# Designing a minibinder against mitochondrial ribosomal protein S6

The target is mitochondrial ribosomal protein S6 from Polytomella.

Target sequence: MPLYELLCLVKPLAKPEVATLMKGVGQRVLSKGGFITEVQSYGEQQLAYDIRRPFERYPSAHIFKMEFAAPTDSVAPLINDFKINEKFLRWVILKRPTYKRTIEELMEEVKAQENEEAKATQSA

Starting binder: NSFEGLSEEEAERKLRRIARLFITLIKKAPPEKREEYAEMFSEIIREAMERSPLRKLASELLLEVYAVANQ

Structure prediction before any mutation:
Amino acid sequence: MPLYELLCLVKPLAKPEVATLMKGVGQRVLSKGGFITEVQSYGEQQLAYDIRRPFERYPSAHIFKMEFAAPTDSVAPLINDFKINEKFLRWVILKRPTYKRTIEELMEEVKAQENEEAKATQSA
Amino acid sequence: NSFEGLSEEEAERKLRRIARLFITLIKKAPPEKREEYAEMFSEIIREAMERSPLRKLASELLLEVYAVANQ
Repeated sequence: MPLYELLCLVKPLAKPEVATLMKGVGQRVLSKGGFITEVQSYGEQQLAYDIRRPFERYPSAHIFKMEFAAPTDSVAPLINDFKINEKFLRWVILKRPTYKRTIEELMEEVKAQENEEAKATQSA
Repeated sequence: NSFEGLSEEEAERKLRRIARLFITLIKKAPPEKREEYAEMFSEIIREAMERSPLRKLASELLLEVYAVANQ
């Protein structure tokens, strides 16, 4: 069963609300027959550039990481959960390499996925 | 590994006992220390994860401890 690294940037909500979001993500992984090997919160962090939405700008976000094992076909439903929940601002799911990525490396992957998604949307 | 040699039932009881102790520690701790205690529990969880039957329970307990740490 493949191992994954997930980084989530969520709205700068109160800690209990962020904990509820993290628990929901973990429960989704478990519901697909996966398991969780690590959870880490980085708290509310100022972003190098604002995340923009049609109605609002977010200069900060709560950032958390989750490492998990899950069937490959469980990843797309998890991404869809992020897409439909407005509290999730950005996310990246990467197959775990032989070494752990730093938060800075994961943030670079978030930026790279934003660029690829923007490019794909323009091509579609 | 502190879970090796235990029956599945014994290992589950041990893991639940450890989780309860950490939840108690976190509830008594100052808010700024709660995340540190949750991280200590996650290190113990990694040992439990080496046993396949414990992985689901360990995941559930990790999520619960973390939720308590952020309340």

All structures and binding effects described here come from computation, not from experiment.

## The binder's third helix

Round 1 makes the edit Glu60Leu in the binder's third helix, and the result is a predicted loss. The edit trades a negative charge for a hydrophobic side chain, but neither design has a reliable placement on the target, so contacts cannot explain the difference. The starting design remains the reference, the best design so far, on which each new edit is made.

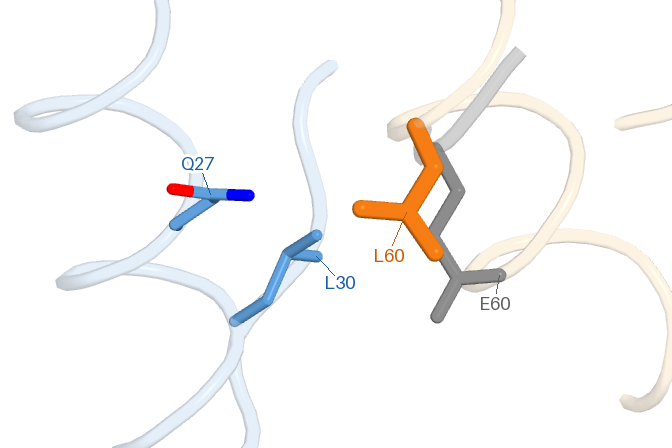
Glu60Leu near target Gln27 and Leu30, with the old side chain in gray, the new one in orange and target residues in blue. The close-ups each come from a single predicted structure, whose polar contacts are dashed; the discussion ignores those that don't recur across predictions.

In round 2, Ala67Leu is predicted to bind more weakly than the reference. Leucine adds nonpolar bulk further along the same helix, yet the binder's position stays uncertain. Alanine is kept.

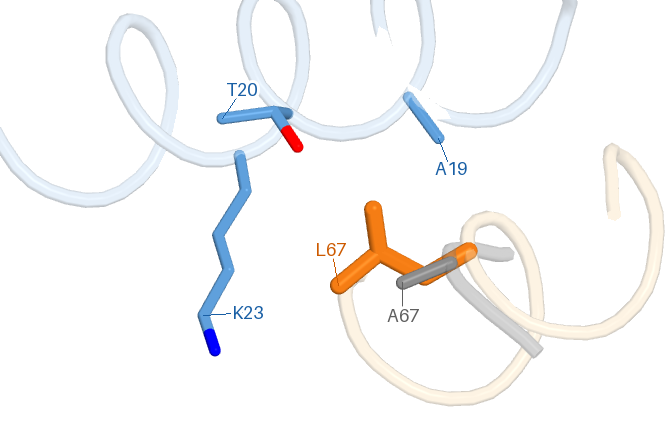
Ala67Leu with target Ala19, Thr20 and Lys23.

Round 3 tries Arg55Gln, which gives a predicted loss. Glutamine is shorter than arginine and carries no charge. With no dependable model of either complex, we cannot say which difference matters, and the edit is dropped.

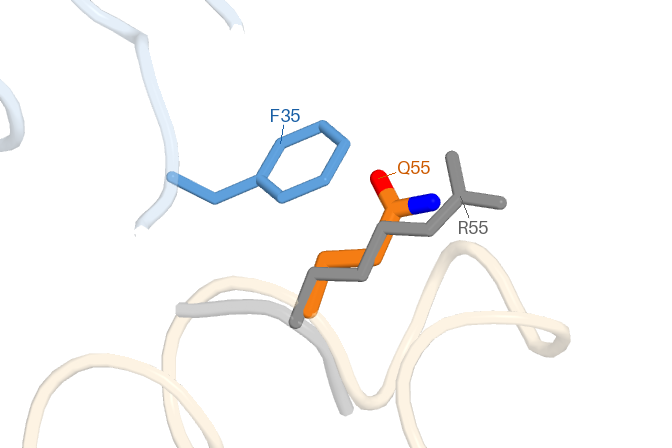
Arg55Gln beside target Phe35.

Ser59Leu, in round 4, is predicted to bind more weakly. A small hydroxyl-bearing residue becomes a larger, oily one, and the binder still finds no well-defined seat. Serine stays.

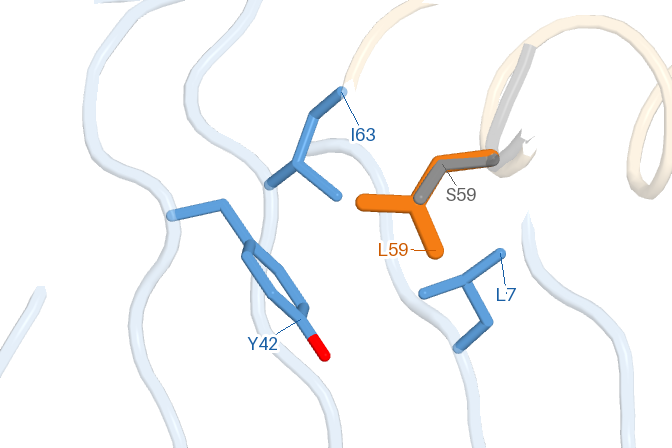
Ser59Leu with target Leu7, Tyr42 and Ile63, the old binder superimposed on the new pose.

Round 5 reverses a charge with Arg55Glu, for a predicted loss. The binding mode is again unresolved, so the result cannot be pinned on repulsion from any particular target residue. The reference is unchanged.

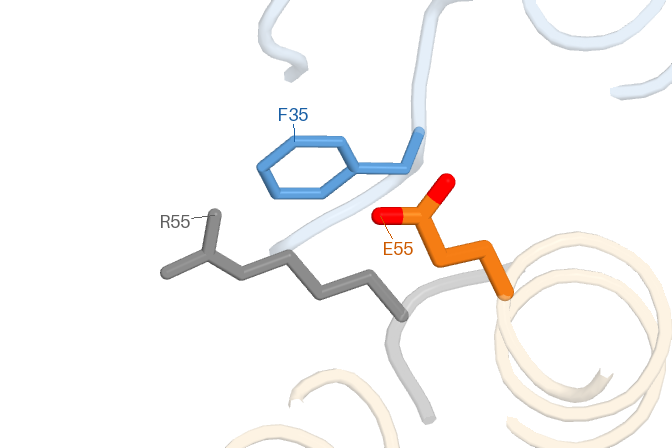
Arg55Glu beside target Phe35.

In round 6, Arg55Phe is predicted to bind more weakly. Neutral polar, acidic and aromatic replacements have now all fallen short of arginine, although none gives a trustworthy structure that could show why. Arg55 is retained.

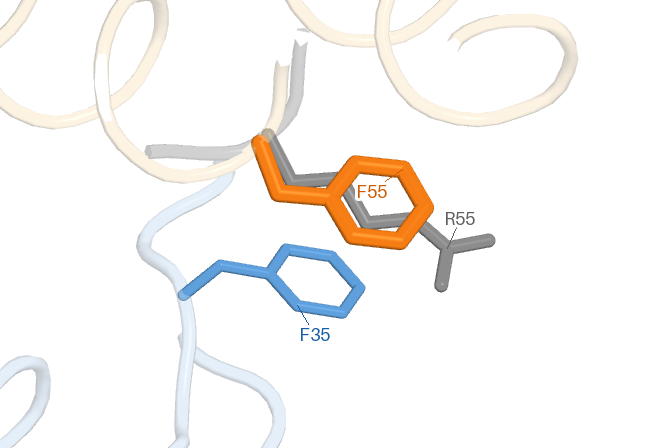
Arg55Phe beside target Phe35, with the old binder overlaid on the new pose.

Round 7 introduces Asn70Ile near the end of the third helix and brings a large predicted gain. The binder now has a credible placement, in which Ile70 rests against Val18 and Ala19 of a target helix and Ser41 of a target strand. Asparagine's amide needs hydrogen-bond partners when it leaves water, whereas isoleucine is readily buried against nonpolar groups. The new side chain probably acts as an anchor on this patch. This design becomes the reference.

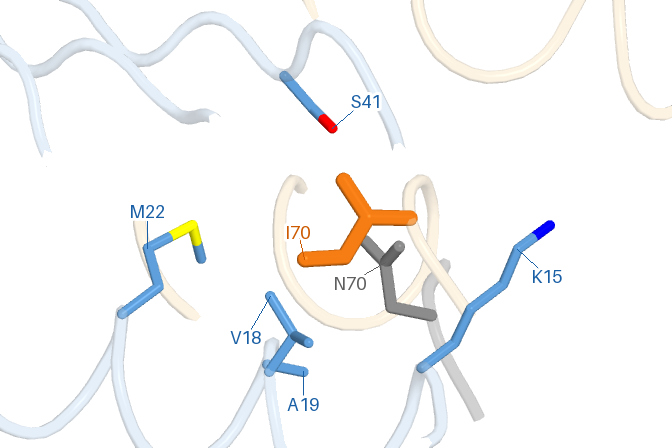
Asn70Ile among target Lys15, Val18, Ala19, Met22 and Ser41.

## Target Lys23 and the strand around Ile36

Round 8 tests Glu64Tyr, and the outcome is a large predicted loss. In the reference, the binder's Glu64 forms a salt bridge with target Lys23. Tyrosine has no negative charge to offer the lysine, and its ring finds no lasting contact with the target. The edit apparently gives up a useful interaction for nothing in return, and it is discarded.

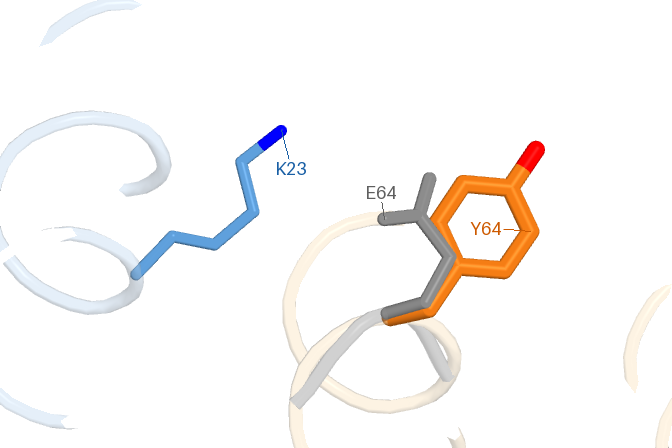
Glu64Tyr opposite target Lys23.

Glu64Gln, in round 9, is predicted to bind more weakly. Glutamine has nearly the size and shape of glutamate and can still form hydrogen bonds, yet it keeps no steady hold on Lys23 or any other target residue. This close comparison suggests that the charge itself matters. Glu64 stays.

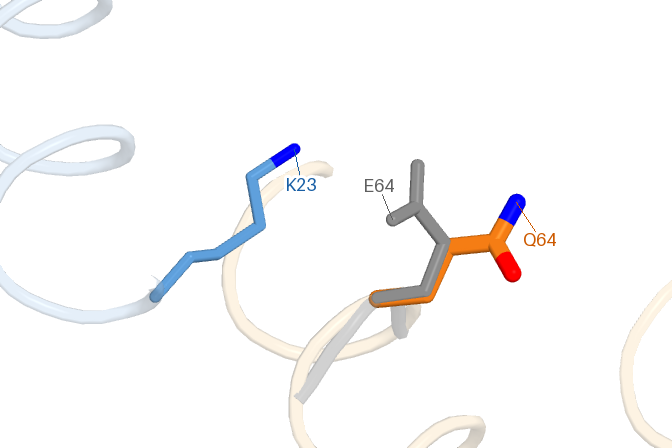
Glu64Gln opposite target Lys23.

In round 10, Leu62Arg produces a large predicted loss. The binder's Leu62 lies against target Ile36, while arginine instead hydrogen-bonds to the backbone of target Thr37. Other contacts move too. Binder Ser59 comes against target Phe35, and binder Tyr66 gives up its hydrogen bond to the backbone of target Val39, bonding to the backbone of Ser41 and leaning on Gln40. The likely lesson is that new hydrogen bonds do not repay the cost of putting a charged group where two hydrophobic side chains met. Leucine is kept.

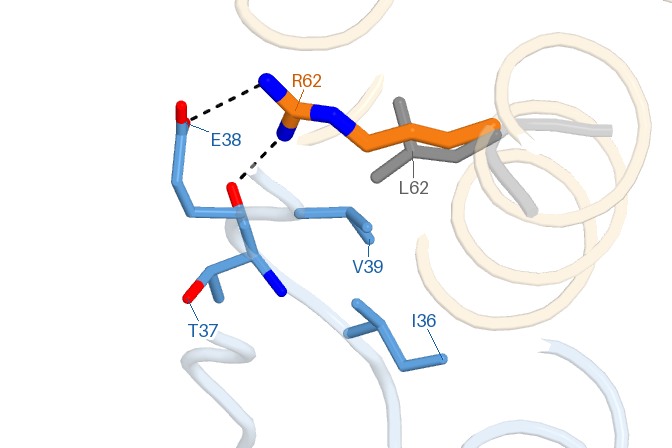
Leu62Arg along target Ile36, Thr37, Glu38 and Val39.

With Ser59Ile, round 11 is predicted to bind far more weakly than the reference. The binder's Ser59 nestles against target Leu30 and Ile36 and hydrogen-bonds to the backbone of Ile36. With isoleucine there, the binder can no longer be placed reliably. Hydrophobic neighbours might seem to invite a hydrophobic residue, but isoleucine has no hydroxyl and probably needs more room than the site allows. The same reasoning would fit leucine in round 4, though that comparison began from an uncertain placement. The edit is set aside.

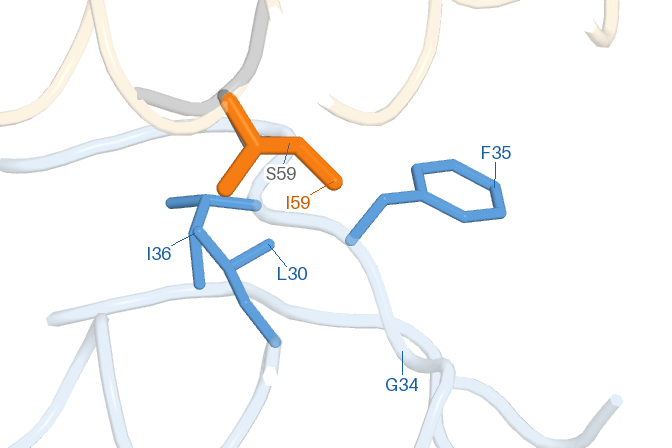
Ser59Ile with target Leu30, Gly34, Phe35 and Ile36, the variant superimposed on the earlier design's pose.

Round 12 makes the edit Glu64Lys, a predicted loss. The salt bridge to target Lys23 disappears, and the new lysine forms no persistent target contact. Like charges may repel, but tyrosine fares worse without any charge, a difference the contacts do not explain. What all three replacements share is the missing salt bridge, which is the simplest account of their losses. The reference keeps Glu64.

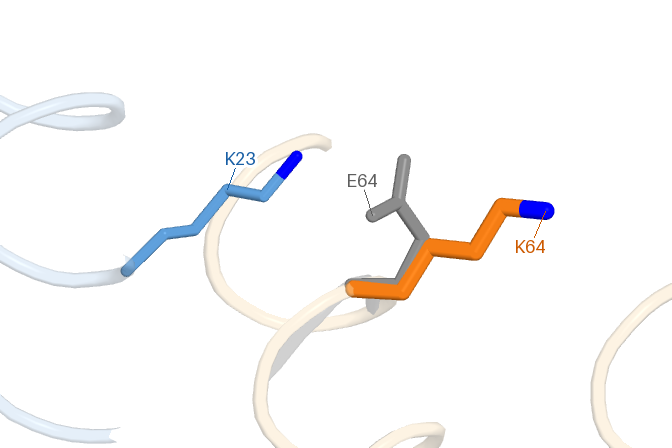
Glu64Lys opposite target Lys23.

## Around target Val39, Gln40 and Ser41

Round 13 moves to the binder's second helix with Glu35Met, which is predicted to bind more tightly. Glu35 both touches target Ser41 and hydrogen-bonds to it. Methionine keeps the touch without the bond, and the binder's Glu39 picks up a hydrogen bond to target Gln40. A flexible, uncharged side chain may sit against the strand more cheaply than a carboxylate that must shed water, and the new bond nearby may also help. The design carrying Met35 and Ile70 is now the reference.

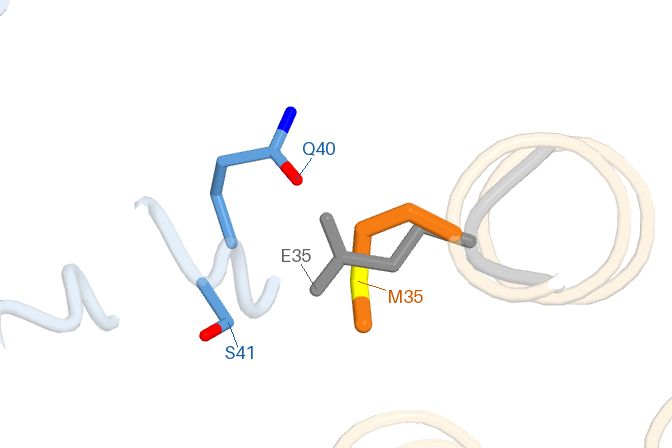
Glu35Met beside target Gln40 and Ser41.

In round 14, Ile70Val gives a predicted loss. In the current reference, Ile70 touches target Lys15, Ala19, Met22 and Ser41. Valine, shorter by one carbon, keeps Ala19 and Met22 and meets Val18, but no longer reaches Lys15 or Ser41. Binder Ser59 also gains a contact with target Phe35, which evidently does not compensate. Isoleucine seems to span the space between the target's helix and strand more fully, and it stays.

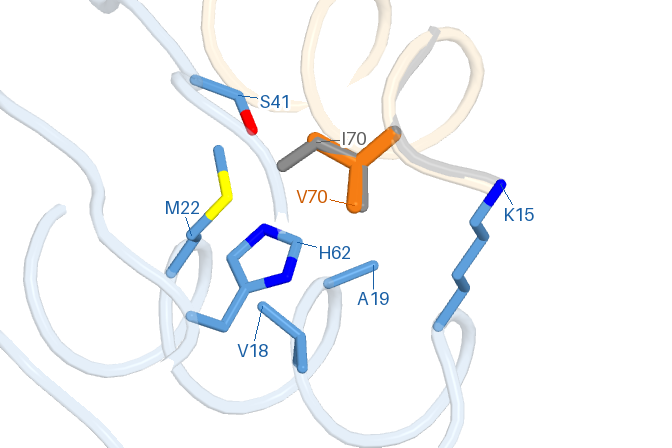
Ile70Val among target Lys15, Val18, Ala19, Met22, Ser41 and His62.

Met40Gln, in round 15, leaves predicted binding about the same. Neither side chain at this position of the binder's second helix makes sustained contact with the target, so a switch from nonpolar to polar has little to alter at the interface. The edit is not carried forward.

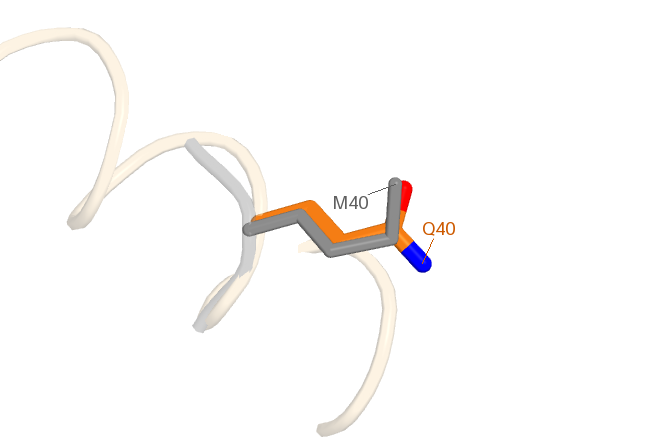
Met40Gln, with no target residue near enough to be drawn.

Round 16 shortens an acidic side chain with Glu39Asp, and predicted binding hardly changes. The binder's Glu39 hydrogen-bonds to target Gln40, whereas aspartate only grazes target Val39 and Gln40. The bond therefore seems to be worth little, perhaps because water can satisfy both partners equally well. This also makes it a less likely explanation for the predicted gain in round 13. Glu39 remains in the reference.

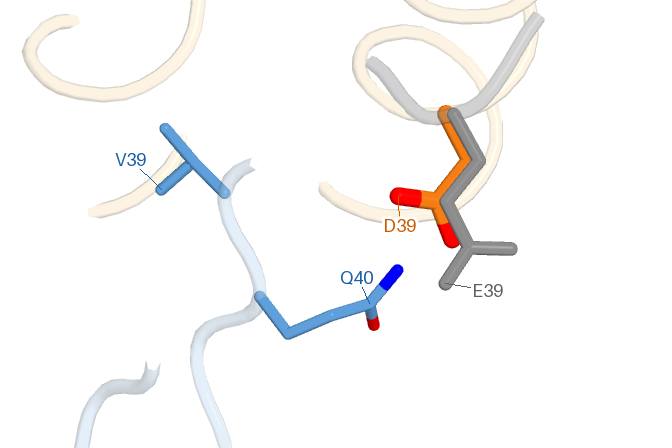
Glu39Asp near target Val39 and Gln40.

Round 17 tries Tyr66Val in the third helix and yields a predicted gain. The binder's Tyr66 lies against target Val39 and hydrogen-bonds to its backbone. Valine cannot make that bond, but it keeps the contact with Val39 and adds one with target Met22. A compact nonpolar side chain may fit between these two hydrophobic residues better than a long ring with a polar tip. The edit is adopted.

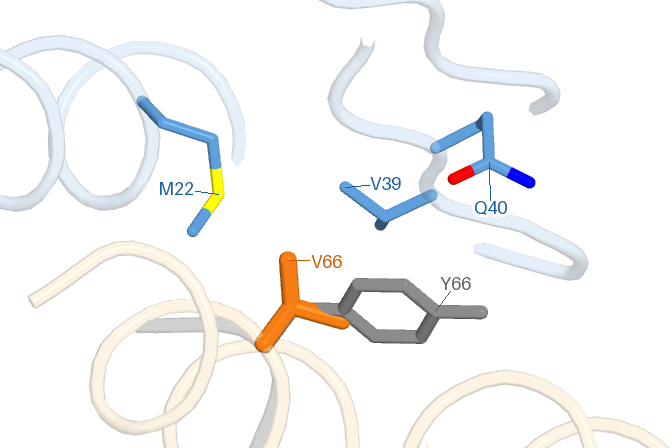
Tyr66Val with target Met22, Val39 and Gln40.

## The interface as a whole

The best design overall carries Glu35Met/Tyr66Val/Asn70Ile. It is predicted to bind far more tightly than the starting design, and its interface is modelled with confidence.

Final binder: NSFEGLSEEEAERKLRRIARLFITLIKKAPPEKRMEYAEMFSEIIREAMERSPLRKLASELLLEVVAVAIQ

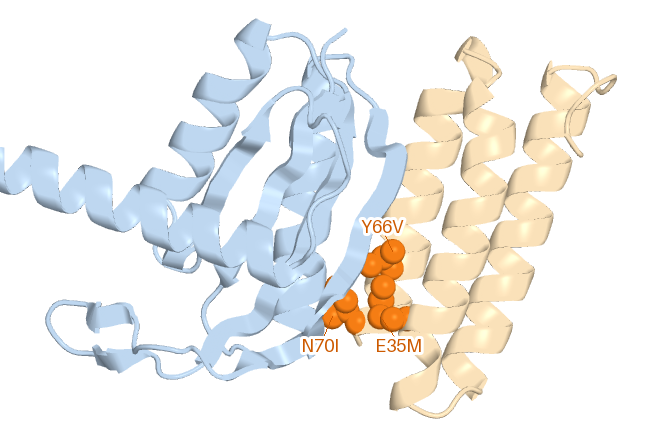
The final complex, with the target in pale blue, the binder in pale orange and the side chains that differ from the start as orange spheres.

The predictions favor a binder that lays a mostly nonpolar helical face between the target's helix, from Lys15 to Leu30, and its strand, from Phe35 to Ser41. Binder position 70 gives the largest predicted gain and prefers isoleucine, which in the final model reaches target Lys15, Val18, Ala19, Met22 and Ser41. Position 66 favors a compact valine against target Met22 and Val39, and position 62 favors leucine over arginine against target Ile36. On the second helix, position 35 does better with methionine than glutamate beside target Gln40 and Ser41.

The predictions also favor keeping two polar residues on the binder: a small serine at 59, bonded to the backbone of target Ile36, and a negatively charged glutamate at 64, paired with target Lys23. Binder Arg55, against target Phe35, and Ala67, against target Lys23, are reasonable to retain, although their replacements were tested only while the placement was uncertain. Binder Leu63 and Met49 add packing on target Ile36, Gln71 touches target Pro16 and Ala19, and Arg46 pairs with target Glu38 while lying near the like charge of target Lys100. None of these four was edited, so their contributions are unknown. Binder positions 39 and 40 tolerate the substitutions tried.

The changes the predictions disfavor are added bulk at binder position 59, a positive charge at 62, loss of the acid at 64, and a shorter or polar side chain at 70. Along the target's strand, a snug nonpolar fit generally appears to count for more than an extra hydrogen bond.